The target is the carrier domain of nonribosomal peptide synthetase 2 from Gibberella zeae.

Target sequence (residues unprefixed): EPVDEFESSLLVVVSRVMNFKVNKSTSLAAIGMDSLSAIKLASSLRNAGYSIDTTDLLTAKTVFDIIFAARRQI

Starting antibody Fv (heavy chain H: and light chain L:, each numbered sequentially): VH: QITLKESGPTLVKPTQTLTLTCTFSGFPFNNPRLAISWIRQPPGKALEWLASINSLDLKQNNPSLKSRLTVTKDTSKNQVVLTMTNMDPVDTATYYCARSEELEGVDGGFNVWGQGTLVTVSS VL: DIQMTQSPSSLSTSVGDRVTITCRASQGINNNLAWYQQKPGKAPKLLIYAASSLRSGVASRFSGSGSGTDFTFTISSLQPEDVATYFCQQDLQAPYTFGQGTKLEIK

Folding the sequences together gives this model.
């Protein structure tokens, strides 16, 4: 599906940090999200300019939830 | 026209560090969906993906080689550089750089390749 | 790591014949599979991505199918310029892995 630049850049960051090509519906549990990867991913997303923290990542079920959390700060 | 070209030494001795440069042209490397990867092919054998980097400096390394590999970029020179430490004769291979597009859901594959450079590791 | 197994390892057929090459992934990769052509001394050339999507500028006699773990690459009518090694590659998760290749020759 088409995505805007905000979403597409976020998907790339998640995919590269998790070493798995994600889309918005990808389950974070299925690709091995844990507290260590959440810390790394939060750091990488903040470096890319997104407002997101480790708690947002640990409570998210899918990549869509990450996008949603990142947008609510705008 | 999009091009990539590998450059660097063609002969290195065991234990030395290999540095290869991928010089690209025909596209700006400012889109985070684009990545440049290093891939090698020993003579007569399968291709092996080594490392990649995108415009946001997000890097991936093949875990079987990760302590030996460093990938960096210099966007002002249109270059991506691979450094591989402690070279061994088994690392003799043709080394390629290649570009991919990392769009969610549908894209895949390495769609532009350099011509490759053969690196021989020998005493 | 996801292992990619191709068969056959080599194939010799006649011009005009239909060519079929298979690729199997050690775990499900959905449609995250690419097919490449490589001629001696040359870099690989991407033919098919997303299992079945033909890259722009690639001849229509090339096609791909499958999903999950079992994939097929087909040349509908072999041409002399198709002599090459063909290989698959998964791009679902790093490390991105390649099949060992299928060497295609003409009798």
């Amino acid at each position: 599906e088409p995505v805007d630049e905000f979403e597409s850049s976020l998907l790339v960051v998640v995919s590269r940090v998790m070493n798995f090509k994600v889309n918005k519906s990808t389950s974070l549990a299925a690709i091995g999200m844990d507290s260590l990867s959440a810390i790394k991913l939060a750091s990488s997303l903040r470096n890319a300019g997104y407002s997101i923290d480790t708690t947002d990542l640990l409570t998210a079920k899918t990549v869509f939830d990450i996008i949603f959390a990142a947008r609510r700060q705008i | 026209q999009i091009t990539l070209k590998e450059s660097g030494p063609t002969l290195v001795k065991p234990t030395q560090t290999l540095t290869l440069t991928c010089t690209f042209s025909g596209f700006p490397f400012n889109n985070p969906r684009l990545a440049i990867s290093w891939i090698r092919q020993p003579p007569g054998k399968a291709l092996e993906w080594l490392a990649s980097i995108n415009s946001l400096d997000l890097k991936q390394n093949n875990p079987s080689l990760k302590s030996r590999l460093t990938v960096t970029k210099d966007t002002s020179k249109n270059q991506v550089v691979l450094t591989m430490t402690n070279m061994d004769p088994v690392d003799t291979a043709t080394y390629y750089c290649a570009r991919s597009e990392e769009l969610e859901g549908v894209d895949g594959g390495f769609n532009v390749w350099g011509q490759g450079t053969l690196v021989t590791v020998s005493s | 790591d996801i292992q990619m197994t191709q068969s056959p390892s080599s194939l010799s057929t006649s011009v005009g014949d239909r060519v079929t090459i298979t690729c199997r992934a050690s775990q499900g990769i959905n449609n995250n599979l690419a097919w490449y052509q490589q001629k001696p001394g040359k870099a690989p050339k991407l033919l098919i991505y997303a299992a079945s999507s033909l890259r722009s500028g690639v001849a229509s006699r090339f096609s791909g199918s499958g999903s999950g773990t079992d994939f097929t690459f087909t040349i509908s009518s072999l041409q002399p310029e198709d002599v090459a090694t063909y290989f698959c590659q998964q791009d679902l998760q790093a490390p991105y892995t390649f099949g060992q290749g299928t060497k295609l020759e003409i009798k």

Every structure and outcome here is a model's prediction, plausible but unverified by experiment.

## Mutant 1

Q: H:Q60 lies against R16 and hydrogen-bonds to N19. Evaluate H:Q60L: better binder, worse binder, or equivalent?

A: A far worse binder, by prediction, with no reliable placement on the target. Leucine's side chain cannot hydrogen-bond, which probably matters at this polar spot. The starting antibody remains the working design.

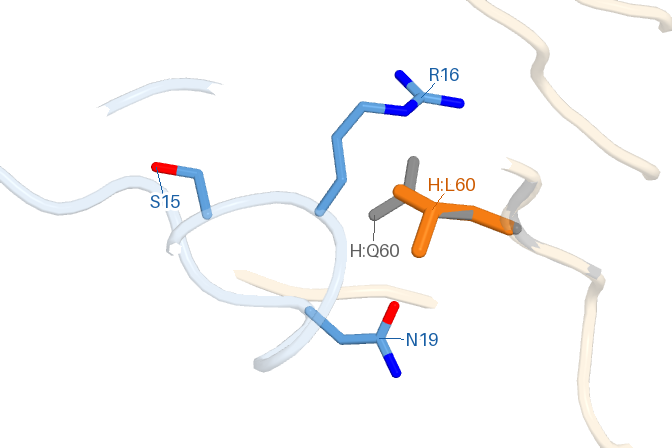
H:Q60L is overlaid on the earlier pose, with the old side chain gray, the new one orange, and target residues S15, R16 and N19 blue. Only one of the repeated predictions is pictured each time, with dashes for its possible hydrogen bonds; the text counts only contacts that most of the models share.

## Mutant 2

Q: H:A35 grazes R16, H:L58 contacts V13 and R16 with a backbone hydrogen bond to the latter, and L:D91 forms a salt bridge with K21. Does combining H:A35Y, H:L58I and L:D91T enhance binding?

A: No, it greatly reduces predicted binding. No dependable complex emerges to show which substitution is responsible.

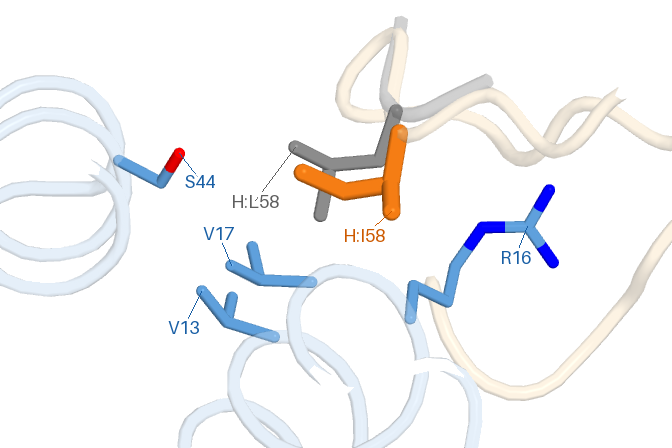
H:L58I is overlaid on the earlier pose near V13, R16 and V17.

## Mutant 3

Q: H:R33 hydrogen-bonds to S8 and touches V12, H:E104 brushes V3 and N23, and L:Q93 rests on F20. Would I regret ordering H:R33K, H:E104G and L:Q93R together?

A: No, predicted binding improves, and this becomes the working design. H:K33 forms a salt bridge with E5 and lies against S8 and V12. H:G104 makes no lasting contact, L:R93 meets N19, and H:L103 reaches K21. The new charge pair may help, but no substitution can be credited alone.

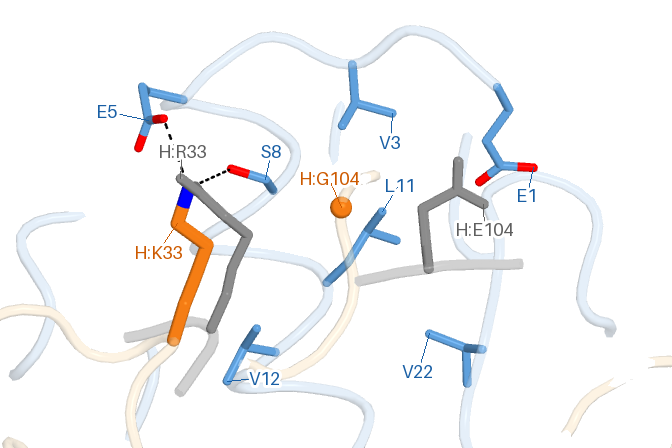
H:R33K and H:E104G appear with V3, E5, S8 and V12.

## Mutant 4

Q: H:L56 touches A48, H:Q60 touches R16, and L:R93 touches N19. Would H:L56I, H:Q60T and L:R93K make the binder better?

A: Probably not; it looks far worse, and the model cannot settle on a complex. Isoleucine and threonine branch close to the backbone and may fit poorly, though the cause is unresolved.

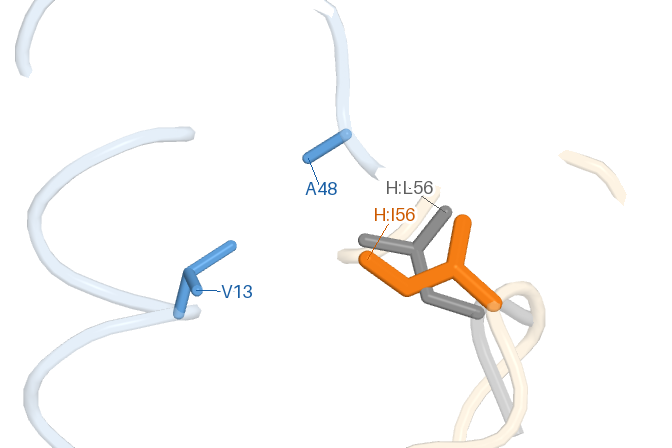
H:L56I appears with V13 and A48.

## Mutant 5

Q: H:S52 hydrogen-bonds to R16, H:L58 contacts V13 and R16, and L:D91 pairs with K21. Could you tell me whether H:S52Y, H:L58I and L:D91G make a weaker binder?

A: Yes, it is predicted to be weaker. H:Y52 and H:I58 touch R16 without the former hydrogen bonds, H:I58 misses V13, and L:G91 only skims K21. H:N54 leaves R16 and H:L103 leaves L11 and V12, while H:Q60 gains N19 and H:E102 gains K21. The lost polar bonds plausibly outweigh the added packing.

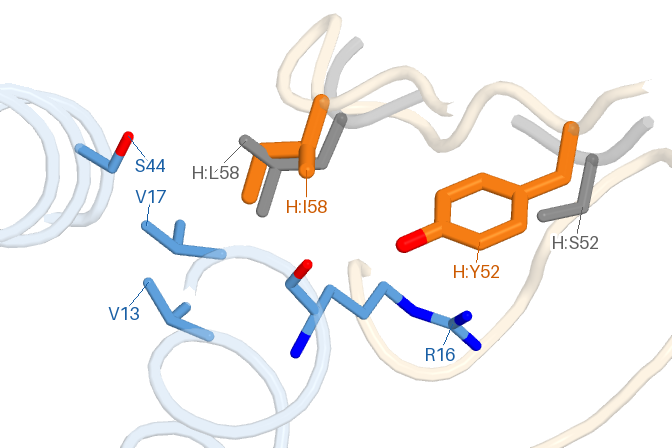
H:L58I and H:S52Y appear with V13, R16 and V17.

## Mutant 6

Q: H:K33 pairs with E5 and touches S8 and V12, H:E102 pairs with R16, and L:R93 touches N19. Evaluate H:K33R, H:E102D and L:R93N together: better, worse, or equivalent?

A: Far worse in the model, which finds no convincing fit. Replacing H:K33 and L:R93 may undo the gain of mutant 3, but the effects cannot be separated here.

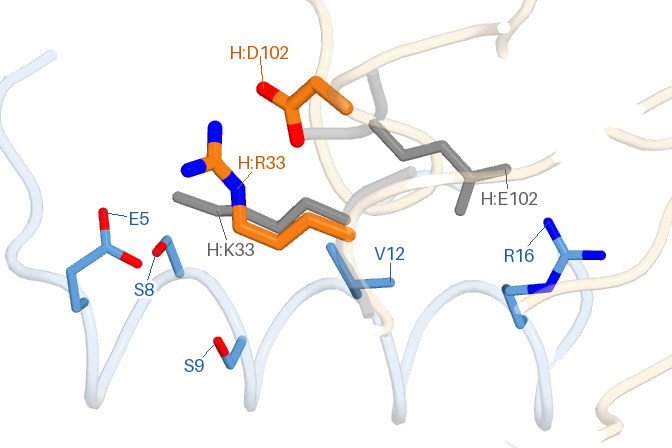
H:K33R and H:E102D are overlaid on the earlier pose near E5, V12 and R16.

## Mutant 7

Q: H:Q60 rests on R16, L:D91 pairs with K21, and L:R93 contacts N19. Do H:Q60W, L:D91Q and L:R93Y enhance binding?

A: No, computed binding drops sharply, and the antibody sits differently. H:W60 lies against K21, while L:Q91 has no stable partner. L:Y93 contacts F20, A30 and I31 and hydrogen-bonds to the S27 backbone. The bulky rings may be incompatible with the earlier arrangement.

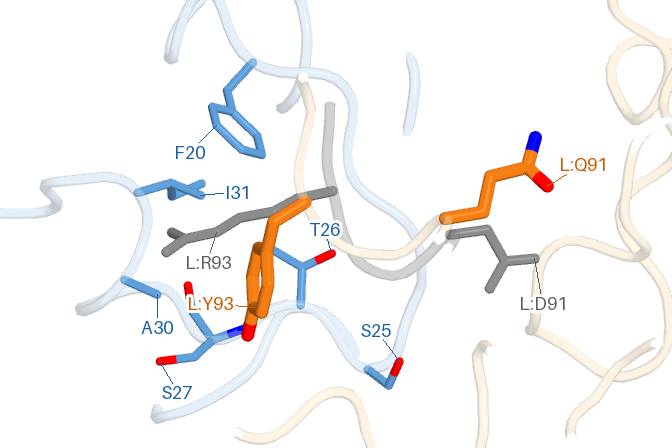
L:R93Y and L:D91Q appear near F20, S27, A30 and I31, with the old binder overlaid on the new pose.

## Mutant 8

Q: H:N54 lies against R16. Is H:N54D something I'd regret ordering?

A: Probably; predicted binding gets worse. H:D54 forms a salt bridge with R16, H:P32 gains a backbone hydrogen bond to it, H:Q60 bonds to N19, and H:L58 reaches V17. However, H:S52 and H:L58 lose their hydrogen bonds to R16, and H:L58 stops packing against it. The new charge seems to draw the arginine out of a better arrangement.

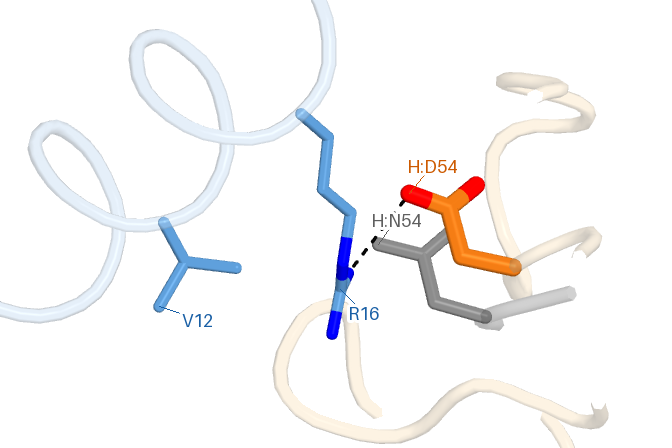
H:N54D appears with V12 and R16.

## Mutant 9

Q: H:K33 engages E5, S8 and V12, H:G104 has no regular partner, and L:R93 touches N19. Would H:K33Q, H:G104W and L:R93Y make the binder better?

A: Probably not; it looks much worse, with no trustworthy modelled complex. Losing the positive charge beside E5 or crowding the CDR-H3 loop could each contribute.

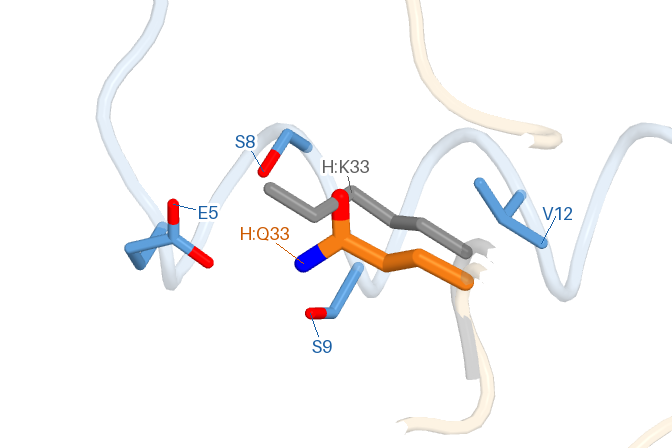
H:K33Q is overlaid on the earlier pose near E5, S8 and V12.

## Mutant 10

Q: H:N54 rests against R16. Might you tell me whether H:N54K makes a weaker binder?

A: Yes, it is expected to be far weaker, and its placement is uncertain. A long, positive side chain probably repels or crowds R16. Together with H:N54D, this suggests that neutral asparagine suits the position better than either charge.

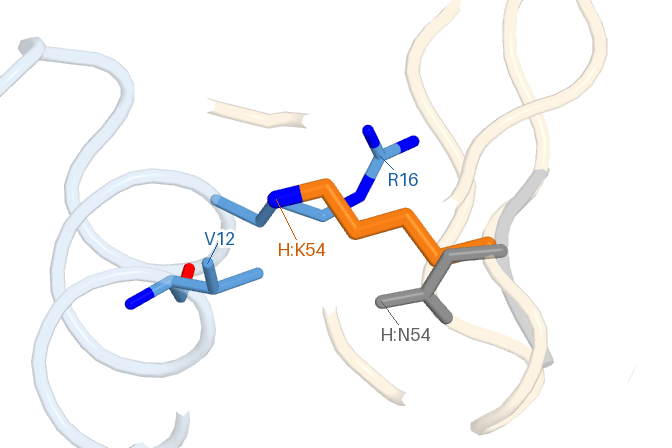
H:N54K is overlaid on the earlier pose near V12 and R16.

## Mutant 11

Q: H:E102 forms a salt bridge with R16. Evaluate H:E102D: better binder, worse binder, or equivalent?

A: A better binder by prediction, so H:E102D joins the working design. H:D102 gives up the salt bridge and settles against V12 and K21. H:G105 gains a backbone-to-backbone hydrogen bond with V22, while H:L103 releases L11, V12 and K21. The shorter side chain probably lets CDR-H3 reseat. In hindsight, mutant 6 likely suffers from its other substitutions or from the combination.

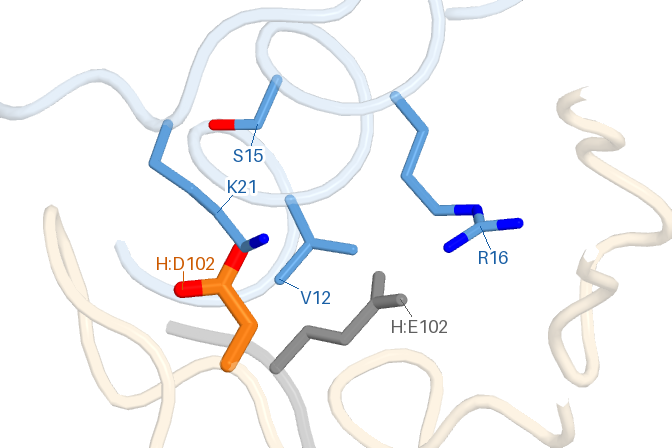
H:E102D appears with V12, R16 and K21.

## Mutant 12

Q: H:G104 grazes P2 and V22, H:G105 bonds to the V22 backbone, and L:Y96 brushes K21. Do H:G104A, H:G105Y and L:Y96I enhance binding?

A: No, they reduce modelled binding. H:A104 skims K21 and V22, H:Y105 trades the backbone bond for contact with E1 and L11, and L:I96 has no lasting contact. H:Q60 loses its packing against R16, as does H:D102 against K21. Salt bridges from H:D102 to R16 and L:D91 to K21 do not compensate. The loop may need glycine's flexibility to bond with V22.

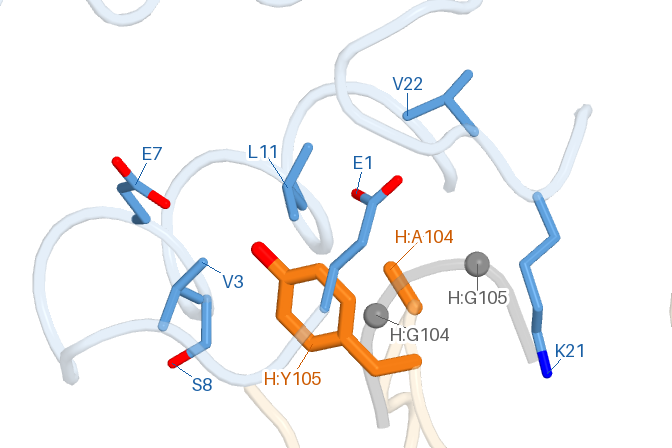
H:G105Y and H:G104A appear near E1, L11, K21 and V22, with the old binder overlaid on the new pose.

## Mutant 13

Q: H:N54 touches R16, H:D107 touches K21, and L:L92 rests on F20 while bonding to K21 backbone to backbone. Would I regret ordering H:N54G, H:D107S and L:L92D?

A: Probably; predicted binding gets much worse. H:G54 and H:S107 scarcely reach their partners, and L:D92 keeps the backbone bond but loses F20. L:N32 gains K21, but the H:S52 side-chain bond and H:Q60 packing at R16 disappear, along with the H:G105 bond to V22. Smaller side chains may loosen the whole interface.

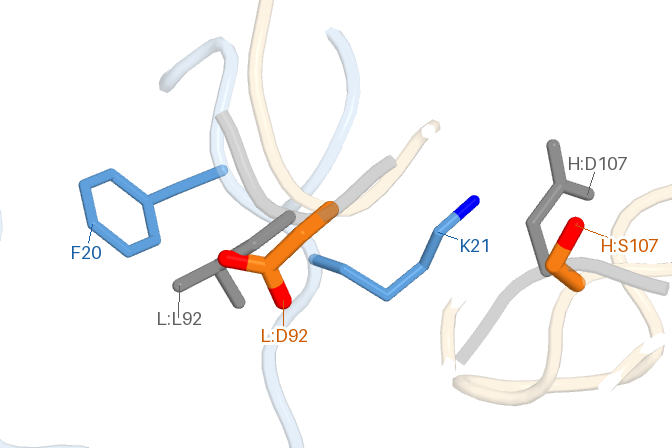
L:L92D and H:D107S appear with F20 and K21.

## Mutant 14

Q: H:D102 contacts V12 and K21, L:N32 grazes K21, and L:L92 engages F20 and the K21 backbone. Would H:D102R, L:N32D and L:L92Y make the binder better?

A: Probably not; it looks far worse, and no credible complex is predicted. An arginine near the positive R16 and K21 is a reasonable suspect, though it is not tested alone.

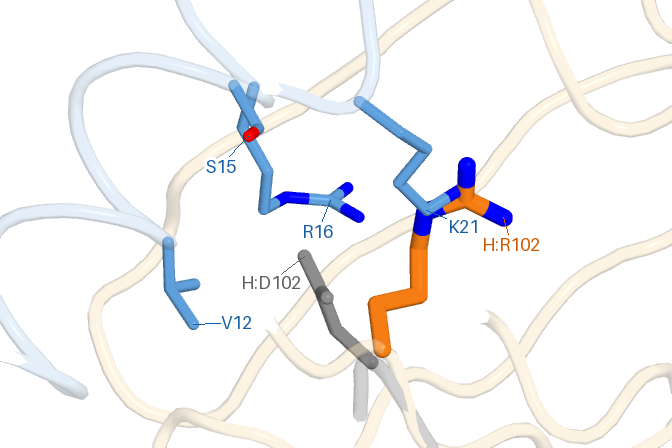
H:D102R is overlaid on the earlier pose near V12, R16 and K21.

## Mutant 15

Q: H:S52 hydrogen-bonds to R16, H:L103 brushes E1, and L:L92 engages F20 and the K21 backbone. Could you tell me whether H:S52T, H:L103K and L:L92E weaken the binder?

A: Yes, greatly, according to the model. L:E92 preserves leucine's contacts and L:N32 gains K21, but H:K103 finds no stable partner and H:T52 hardly reaches R16. R16 also loses H:N54 packing and the H:L58 backbone bond, and H:D102 leaves K21. Threonine's extra methyl may disturb the fit around R16, although the other substitutions could contribute.

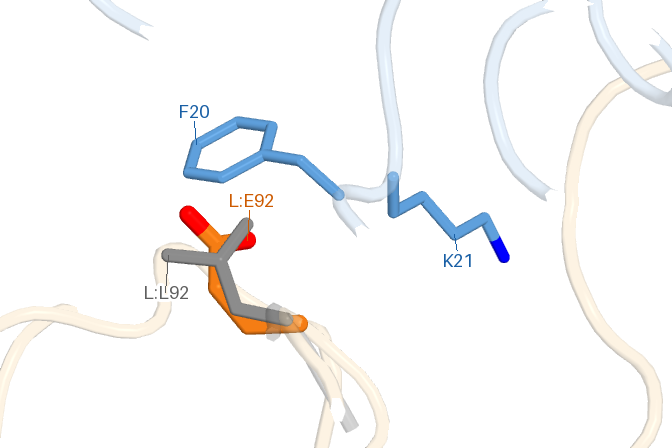
L:L92E appears with F20 and K21.

## Mutant 16

Q: In the working design, L:R93 now lies against F20. Evaluate L:R93V: better binder, worse binder, or equivalent?

A: A far worse binder by prediction, with no well-defined placement. Short, branched valine may fail to reach F20, or may distort the neighboring backbone that bonds to N19 and K21.

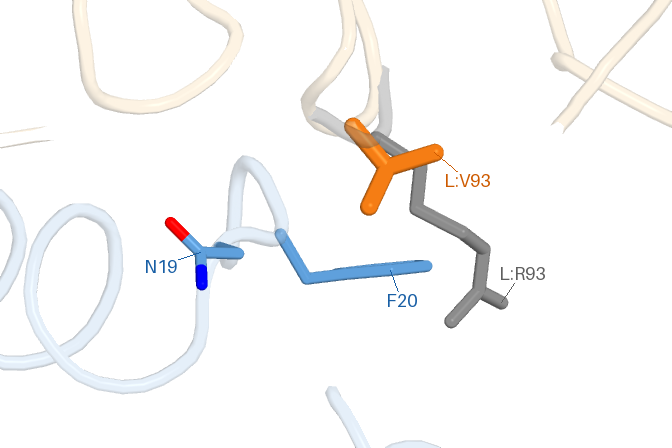
L:R93V is overlaid on the earlier pose near N19 and F20.

## What the predictions favor

The best design is mutant 11, carrying H:R33K, H:E102D, H:E104G and L:Q93R. It is predicted to be far better than the start, and its interface is modelled with confidence.

Final sequence: VH: QITLKESGPTLVKPTQTLTLTCTFSGFPFNNPKLAISWIRQPPGKALEWLASINSLDLKQNNPSLKSRLTVTKDTSKNQVVLTMTNMDPVDTATYYCARSEDLGGVDGGFNVWGQGTLVTVSS VL: DIQMTQSPSSLSTSVGDRVTITCRASQGINNNLAWYQQKPGKAPKLLIYAASSLRSGVASRFSGSGSGTDFTFTISSLQPEDVATYFCQQDLRAPYTFGQGTKLEIK

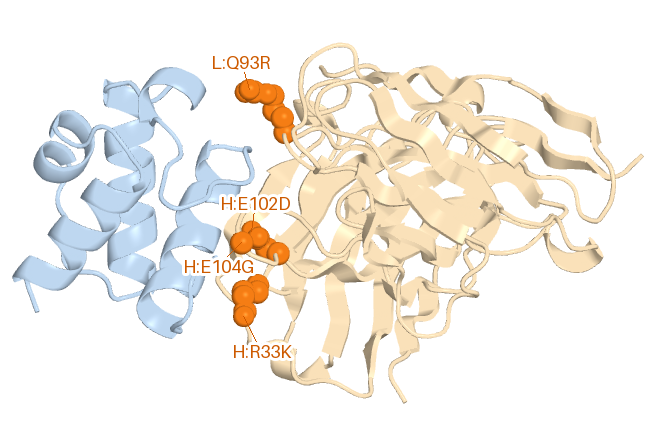
The final complex shows the target in pale blue and the binder in pale orange, with side chains that differ from the start as orange spheres.

Around R16, the predictions favor a snug set of neutral side chains: small, hydrogen-bonding H:S52, the amides H:N54 and H:Q60, and hydrophobic H:L58, which also covers V13. Along the target loop, they favor backbone hydrogen bonds from L:A94 to N19, L:L92 to K21 and H:G105 to V22, with L:L92 and the long L:R93 against F20. Lysine at H:33 covers V12, and short aspartates at H:102 and H:107 lie against K21.

Single substitutions argue against aspartate or lysine at H:54, leucine at H:60 and valine at L:93. Combined ones suggest, less firmly, avoiding bulk at H:52, H:104 and H:105 and positive charge at H:102. Overall, the predictions favor preserving close fit and hydrogen bonds over adding a salt bridge at their expense.